# Minibinder against a pentapeptide repeat protein: substitutions round by round

Target, a pentapeptide repeat-containing protein from Planktothrix sp. (possibly one domain of it): MLTLIRTNLVEAKLEGADLLGANLQKANLRGANLKGADLSSANLIEADLSGADLRDTKFHSTTLRKANLKGADLSWSDLYQAFLEEAQFNNANLLNANLNNAKLEGTNFCGAIMPDGQKGKC

Starting design, a 75-residue minibinder: DEIDEFIARVKDPEVKREFERARDELREKAKRVSEREARGFRAFLLAILDSYLSGKITKEETEDAVEDLRESIRQ

The two are predicted to dock like this:
């Protein structure tokens, strides 16, 4: 299993990468390009994805508990059944993202563009 | 291959050796894992190489990231 816990991957170019089931807990992915990547079943607990390009990314059943997604672009991403408890989506772009069956306890959407285009509540 | 091309551009001999070790270990690992898992390891090795060559991460950050990747390969 690919495991890069706490690894510094700032602005990494990972467009289209196949990262199914990867363990990226606490990884620093700030500003990374993950457009179109497959992170299904990955562990991103407490990872820093702030400002990342996550357009068209697959997050099926991905664990993002307490992850930092502030300012990330998640438009058209698929978060079906993702675990988003306490994740921070402040000012993120979730336009057309799929949040069906996601676990949202404590999730922060303040200032985000929600899947339907409405602003997330603070 | 693309990894070899990127490594050839690394000028710092200590950093180059670390990438070469990771590449060689990955080639051995790829014989024992699925193609999907091998693609994941290759994606991260290329990403760290590109970040270093583009000046996005420092030498110290690069050496730490390469060691993390190598530890994952050796598991």
């Amino acid at each position: 299993m690919l495991t890069l816990i706490r690894t510094n991957l700032v602005e990494a170019k990972l467009e289209g990468a196949d990262l199914l089931g990867a363990n990226l807990q606490k990884a620093n992915l700030r500003g990374a390009n993950l457009k179109g990547a497959d992170l299904s079943s990955a562990n991103l607990i407490e990872a820093d994805l702030s400002g990342a390009d996550l357009r068209d990314t697959k997050f099926h059943s991905t664990t993002l508990r307490k992850a930092n997604l502030k300012g990330a672009d998640l438009s058209w991403s698929d978060l079906y059944q993702a675990f988003l408890e306490e994740a921070q989506f402040n000012n993120a772009n979730l336009l057309n993202a799929n949040l069906n069956n996601a676990k949202l306890e404590g999730t922060n959407f303040c200032g985000a563009i929600m899947p339907d285009g409405q602003k997330g509540k603070c | 291959d693309e990894i070899d091309e990127f490594i050839a551009r690394v000028k710092d001999p200590e950093v180059k050796r670390e990438f070469e070790r990771a590449r060689d270990e990955l080639r051995e690992k790829a014989k024992r894992v699925s193609e999907r898992e091998a693609r994941g390891f290759r994606a991260f090795l290329l990403a760290i190489l590109d970040s270093y060559l583009s000046g996005k991460i420092t030498k110290e950050e690069t050496e730490d990231a390469v060691e993390d990747l190598r530890e994952s390969i050796r598991q």

The site lies at the target's N-terminal end, in loops running from M1 to L20, with D38 close by. It has two characters. L2, L4, L9, L14, L19 and L24 form a greasy patch, while E11, K13 and D18 carry charge and T3, T7 and N8 offer polar groups. Pentapeptide repeat proteins coil into a regular helix of stacked strands, so side chains recur along their surface.

The binder meets this site with its third and fourth helices and the loop between them. On helix 3, F44 sits in the leucine patch, F41 packs on L2, R36 and R39 pair with D18, and D50 pairs with K13. K56 and I57 are in the loop. On helix 4, E61, D68 and S72 hydrogen-bond with N8, T7 and the backbone of T3.

All structures here are modelled, and every verdict on binding is a computed judgement of how a structure prediction model rated the interface, not a laboratory measurement. Each round is compared with the best design so far.

## Round 1: F44Y

F44, on helix 3, is the binder's most buried contact, packing on target residues L2, L4, L9, L14, L19 and L24. The substitution keeps the aromatic ring and adds a hydroxyl group.

The result is a large predicted loss, and the starting design stays in place. With tyrosine the model no longer settles on a dependable arrangement of the two proteins, so there are no new contacts to interpret. A likely reason is that the added polar group is poorly suited to a pocket lined with leucines.

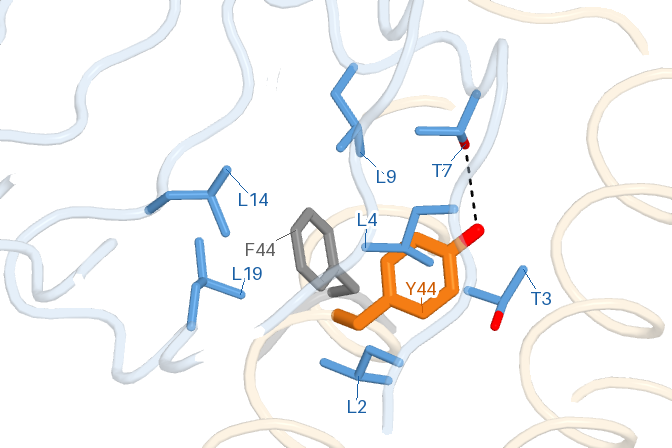
Close-up of F44Y, with the old side chain in gray, the new one in orange and target residues L2, T3, L4, T7, L9, L14 and L19 in blue. In every panel, a dashed line is a polar contact in that particular model; the description keeps to bonds found in a majority of the models.

## Round 2: E37D

E37 sits near the start of helix 3, where its side chain hydrogen-bonds to the backbone of the target's M1. Aspartate carries the same charge on a side chain one carbon shorter.

Computed binding goes down, and the substitution is not kept. D37 has only a slight contact with M1, and the hydrogen bond is gone. Since the charge is unchanged, the shorter reach is the probable cause.

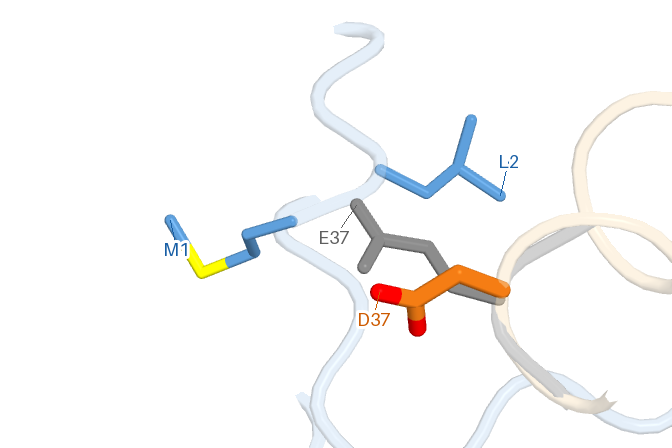
Close-up of E37D, with target residues M1 and L2.

## Round 3: I57P

I57 is in the loop between helices 3 and 4, where it makes only light contact with the target's N8. Proline is smaller and makes the backbone more rigid.

This substitution is predicted to impair binding severely, so the best design so far is unchanged. P57 keeps no lasting contact with the target. Losing one light contact hardly accounts for so large a drop; proline's restriction of the loop backbone may be the greater problem, though the contacts do not show it.

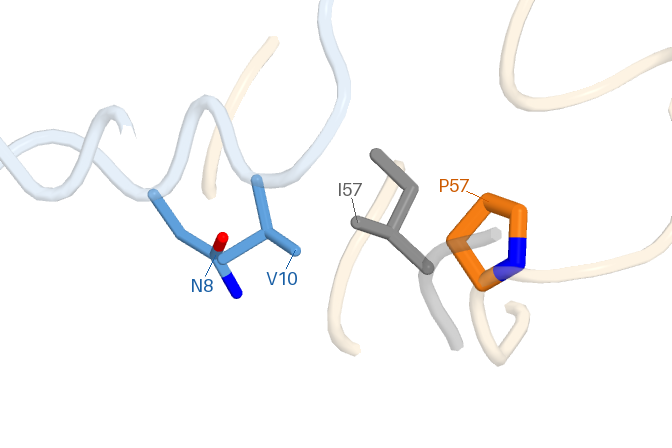
Close-up of I57P, with target residues N8 and V10.

## Round 4: A47M

A47 is on helix 3, one turn after F44, and its small methyl group packs on the target's L14. Methionine is also nonpolar, but much longer.

Computed binding drops sharply, and A47 remains. The model finds no reliable placement for the complex. The chemistry still matches L14, so size is the likelier fault: the helix may sit too close to the target here for a long side chain.

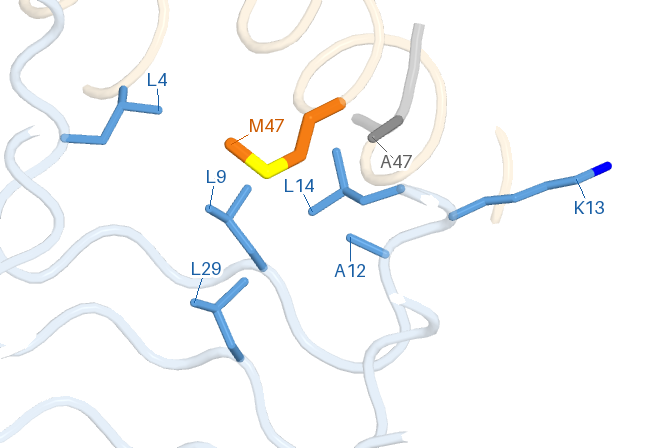
Close-up of A47M, with target residues L4, L9, A12, K13, L14 and L29.

## Round 5: A47L

The same alanine, still packed on L14, is now replaced by leucine, which is nonpolar, branched and bulkier than alanine.

Again there is a large predicted loss, and alanine is retained. As with methionine, the predicted complex loses its defined arrangement. Two nonpolar side chains of different shape fail alike, which fits the idea that this position has little room.

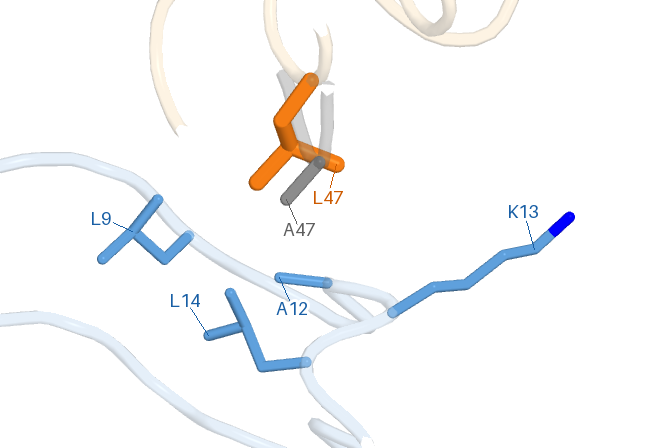
Close-up of A47L, with target residues L9, A12, K13 and L14.

## Round 6: K56Q

K56, in the loop after helix 3, packs on the target's E11. Glutamine is somewhat shorter and polar, but has no charge.

The substitution is predicted to impair binding, and the best design so far keeps its lysine. Q56 has only a faint contact with E11. A positive charge beside a negative one is favorable, and glutamine cannot supply it.

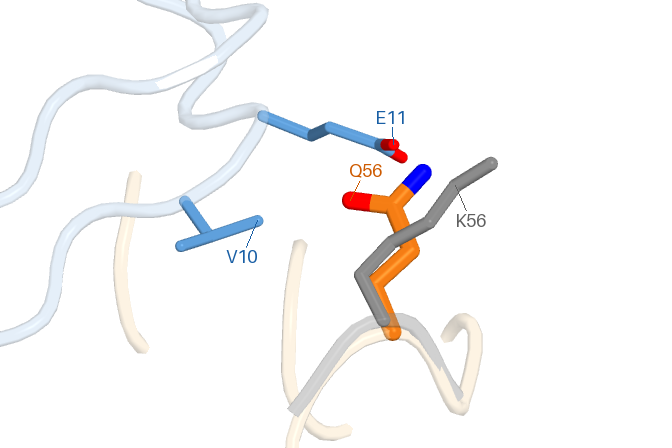
Close-up of K56Q, with target residues V10 and E11.

## Round 7: G40F

G40 lies on the target-facing side of helix 3, lightly touching L2, D18 and L19. Phenylalanine puts a large aromatic ring where there was no side chain at all.

Computed binding falls a long way, and the glycine stays. Yet F40 gains contacts, packing on L2, L19 and A22, while S72 on helix 4 stops packing on T3. The new ring probably takes up space that the close approach of the helix needs, so its added contacts do not pay for themselves.

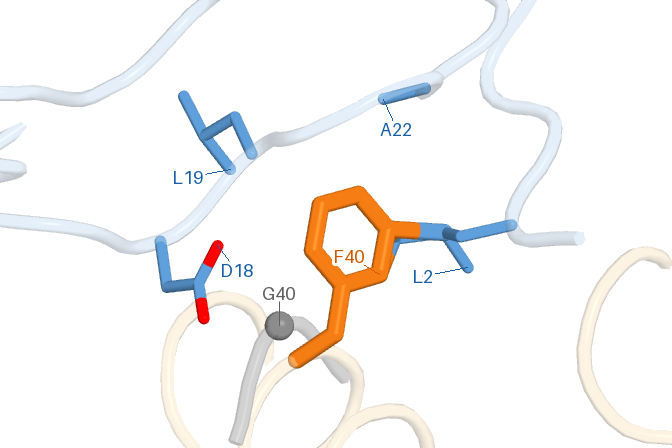
Close-up of G40F, with target residues L2, D18, L19 and A22.

## Round 8: S51K

S51 is near the end of helix 3, in slight contact with the target's V10, E11 and A12. Lysine is far longer and positively charged.

The outcome is a large predicted loss, and S51 is kept. No trustworthy arrangement of the complex emerges. A charge attraction to E11 might have been expected to help, so the extra length is the more plausible problem at this close-set position.

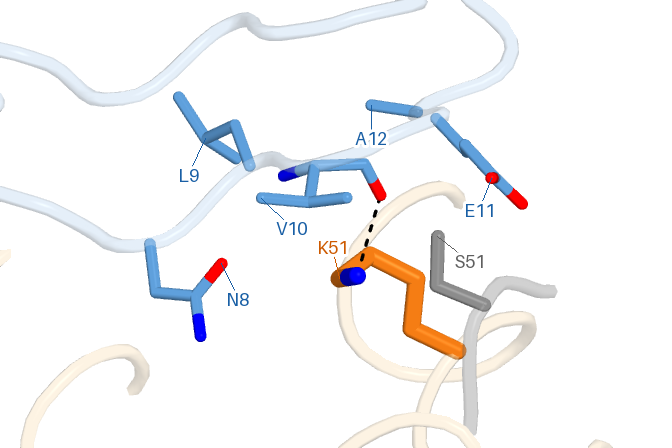
Close-up of S51K, with target residues N8, L9, V10, E11 and A12.

## Round 9: R36W

R36, at the start of the target-facing part of helix 3, packs on D18 and L20 and forms a salt bridge with D18. Tryptophan is large and aromatic, with no charge.

It is predicted to impair binding badly, and the arginine remains. W36 still packs on both D18 and L20, but the salt bridge is gone. With the packing partners unchanged, the lost charge pairing is the likely reason.

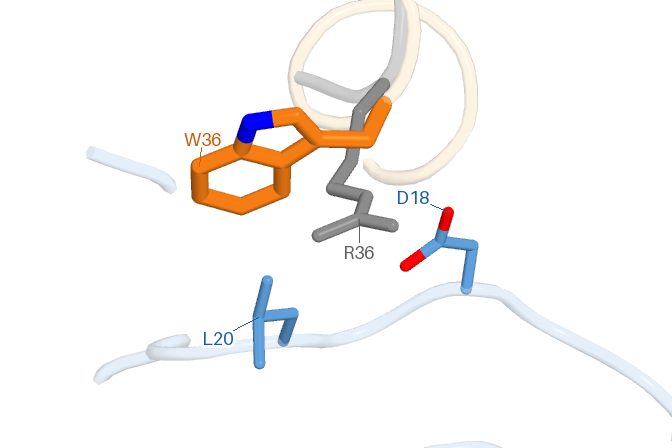
Close-up of R36W, with target residues D18 and L20.

## Round 10: F44H

This round returns to F44, with its packing on L2, L4, L9, L14, L19 and L24. Histidine also has a ring, but a smaller and more polar one.

Computed binding goes down by a wide margin, and F44 stays. Once more the model offers no dependable pose. Like tyrosine's hydroxyl, histidine's polar ring is probably out of place among leucines.

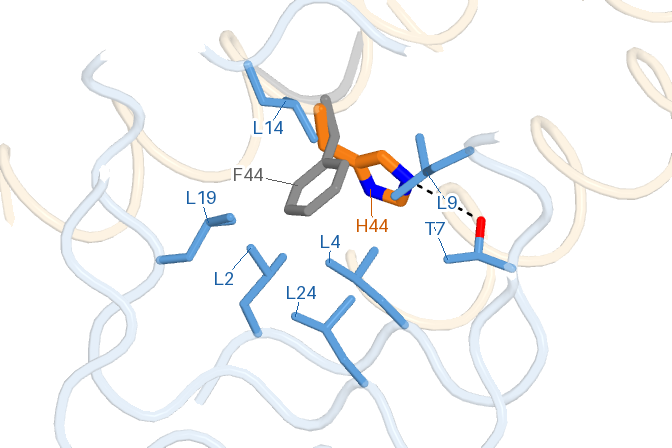
Close-up of F44H, with target residues L2, L4, T7, L9, L14, L19 and L24.

## Round 11: D68Q

D68, on helix 4, packs on the target's T7 and hydrogen-bonds with it. Glutamine replaces the negative charge with a neutral amide and is one carbon longer.

This brings a predicted gain, and D68Q becomes the best design so far. Q68 keeps the hydrogen bond with T7, adds one from its side chain to the backbone of I5, and packs on L4. Nearby, I57 and E61 now pack on N8, and S72 packs on L2 instead of T3, while L69 loses its packing on L4. The longer, uncharged side chain probably suits this mix of polar and greasy neighbors better.

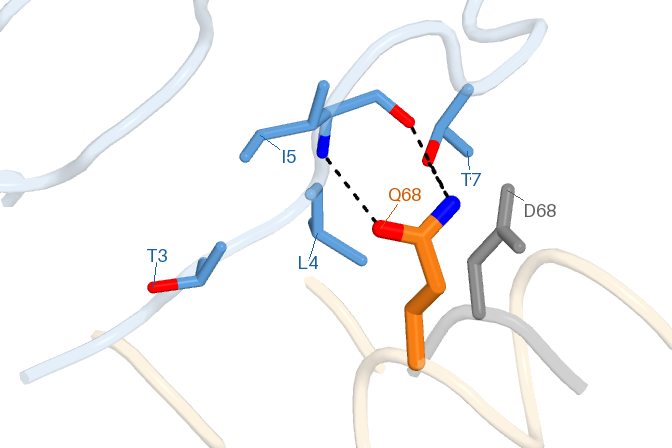
Close-up of D68Q, with target residues T3, L4, I5 and T7.

## Round 12: L69R

L69 is next to Q68 on helix 4 and now only lightly touches the target's L2 and L4. Arginine is longer and positively charged.

A large predicted loss follows, so the D68Q design is still the one to beat. The complex has no well-defined predicted arrangement. Placing a charge beside two leucines is a likely cause, even though the leucine it replaces made little contact.

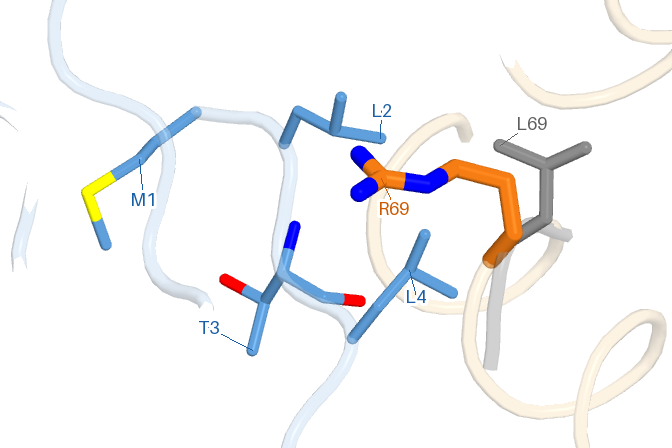
Close-up of L69R, the variant laid onto the earlier design's pose, with target residues M1, L2, T3 and L4.

## Round 13: E37Y

E37 comes up again, this time in the D68Q design, where it makes only a slight contact with M1. Tyrosine is larger and aromatic, with a hydroxyl at its tip.

Binding is predicted to improve, and E37Y joins D68Q in the best design so far. The side chain of Y37 hydrogen-bonds to the backbone of M1. Tyrosine combines reach with a polar tip, which probably lets it make the contact that the shorter aspartate missed.

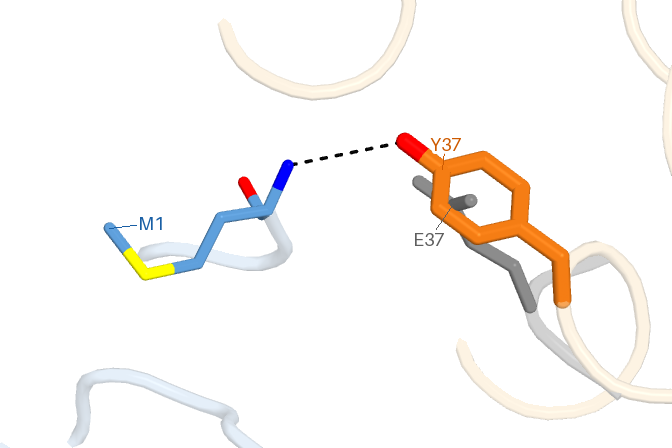
Close-up of E37Y, with target residue M1.

## Round 14: K56E

In the current design K56 both packs on the target's E11 and forms a salt bridge with it. Glutamate reverses the charge.

Computed binding falls steeply, and the lysine is kept. E56 now sits close to E11, negative beside negative, and Q68 on helix 4 loses its packing on I5. Repulsion between the like charges is the natural explanation.

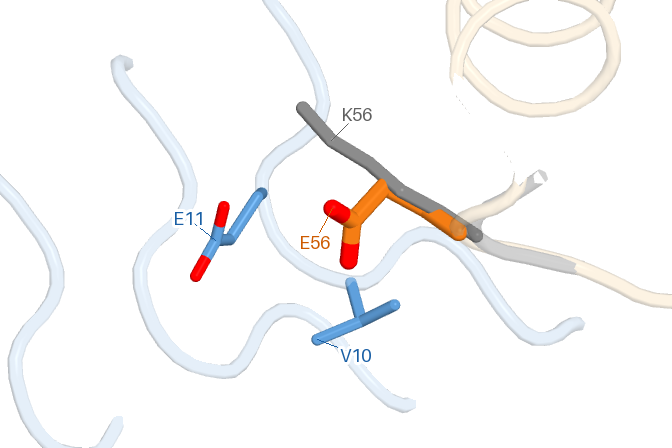
Close-up of K56E, with target residues V10 and E11.

## Round 15: A65F

A65 is on helix 4, facing the target with light contacts to L4 and T7. Phenylalanine is a far bulkier nonpolar residue.

The substitution is predicted to impair binding by a large amount, and alanine stays. F65 packs on R6 and T7, but A47 loses its packing on L14, D50 on K13 and K56 on E11. The bulky ring may push the binder out of its earlier position, giving up several contacts for a few.

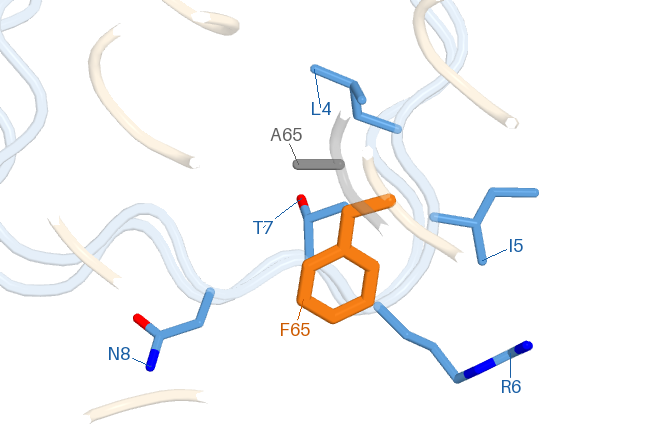
Close-up of A65F, with target residues L4, I5, R6, T7 and N8.

## Round 16: K56Y

K56, still packed on E11 and salt-bridged to it, is replaced by tyrosine, which is aromatic and uncharged.

There is another large predicted loss, and K56 remains in the best design so far. Y56 goes on packing on E11, but without the salt bridge. Packing alone seems a poor substitute for the positive charge, in line with the glutamine and glutamate results.

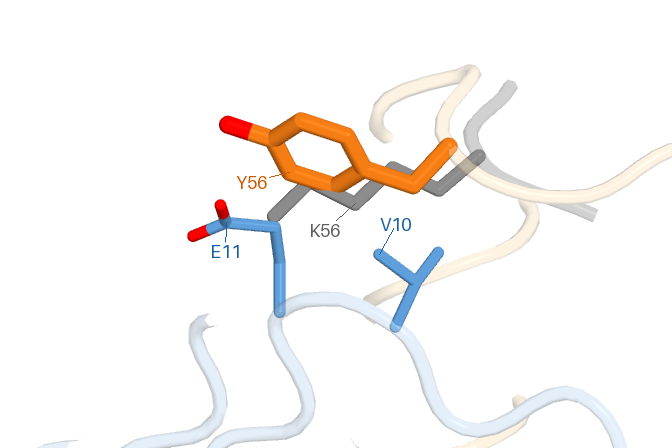
Close-up of K56Y, with target residues V10 and E11.

## Round 17: F44M

F44 is still packed on L2, L4, L9, L14, L19 and L24. Methionine drops the aromatic ring for a slim, flexible, nonpolar chain.

Computed binding goes up, and F44M is added to D68Q/E37Y as the best design so far. M44 packs on L2, L4, L9 and L14 but no longer on L19 or L24. In the loop, K56 trades its salt bridge with E11 for a hydrogen bond to E11's backbone. Fewer contacts do not explain a gain; perhaps a flexible nonpolar chain fits the leucines more comfortably than a rigid ring.

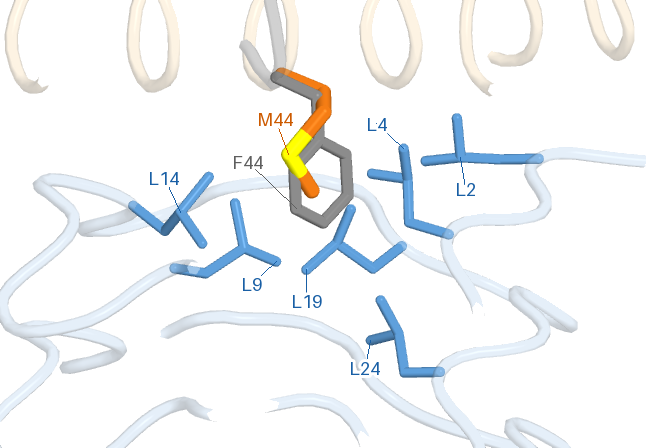
Close-up of F44M, with target residues L2, L4, L9, L14, L19 and L24.

## Round 18: A43N

A43, beside M44 on helix 3, lightly touches the target's L14 and A17. Asparagine is larger and polar.

Computed binding is essentially unchanged, so A43N is not carried forward. N43 packs on A17, and its side chain hydrogen-bonds to the backbone of D18. R36 also gains packing on L20, and Y37 packs on M1 and L2. Against that, Y37 loses its hydrogen bond to the backbone of M1, and M44 its packing on L2. The gains and losses may roughly cancel.

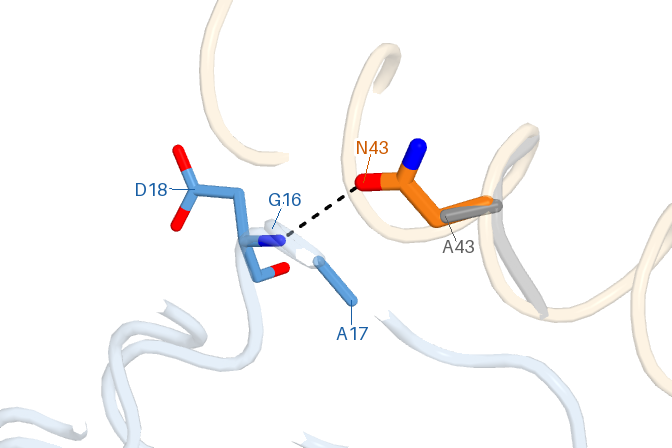
Close-up of A43N, with target residues G16, A17 and D18.

## The overall best design

The best design overall is the start with D68Q/E37Y/F44M, a large predicted improvement on the starting design, with a confidently modelled interface.

Final design: DEIDEFIARVKDPEVKREFERARDELREKAKRVSERYARGFRAMLLAILDSYLSGKITKEETEDAVEQLRESIRQ

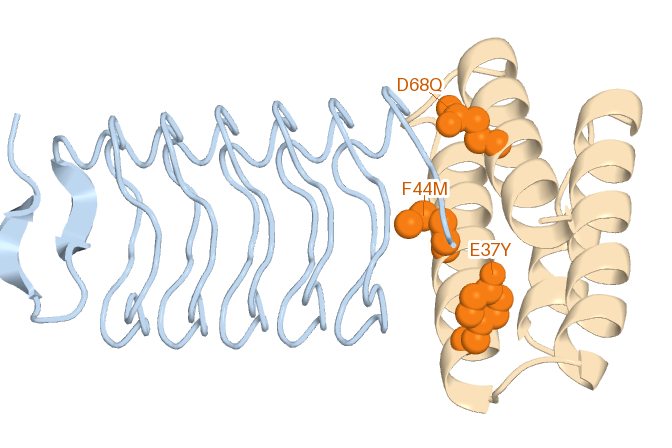
The whole final complex, with the target in pale blue, the binder in pale orange and the side chains that differ from the start as orange spheres.

## What this target wants from a binder

The predictions favor a nonpolar side chain at position 44, set among L2, L4, L9 and L14. Phenylalanine serves and methionine does better, while tyrosine and histidine do badly, so polar groups are best avoided there.

Around that anchor, helix 3 seems to need small residues. Bulk at G40, A47 or S51 is predicted to be costly, as it is at A65 on helix 4, even when it adds contacts. A43 tolerates asparagine, without a benefit.

At the charged rim, the predictions favor a positive residue at 56 beside E11 and arginine at 36 beside D18. R39 with D18 and D50 with K13 follow the same logic, but were never varied.

Position 37 favors a side chain that can reach the backbone of M1, with tyrosine ahead of glutamate and aspartate too short. Position 68 favors glutamine, which bonds with T7 and the backbone of I5 while packing on L4. Next to it, L69 should not become arginine, and proline is best kept out of the loop at I57. F41, E61 and S72 also touch the target in the final model, but no substitution tested them, so their importance remains open.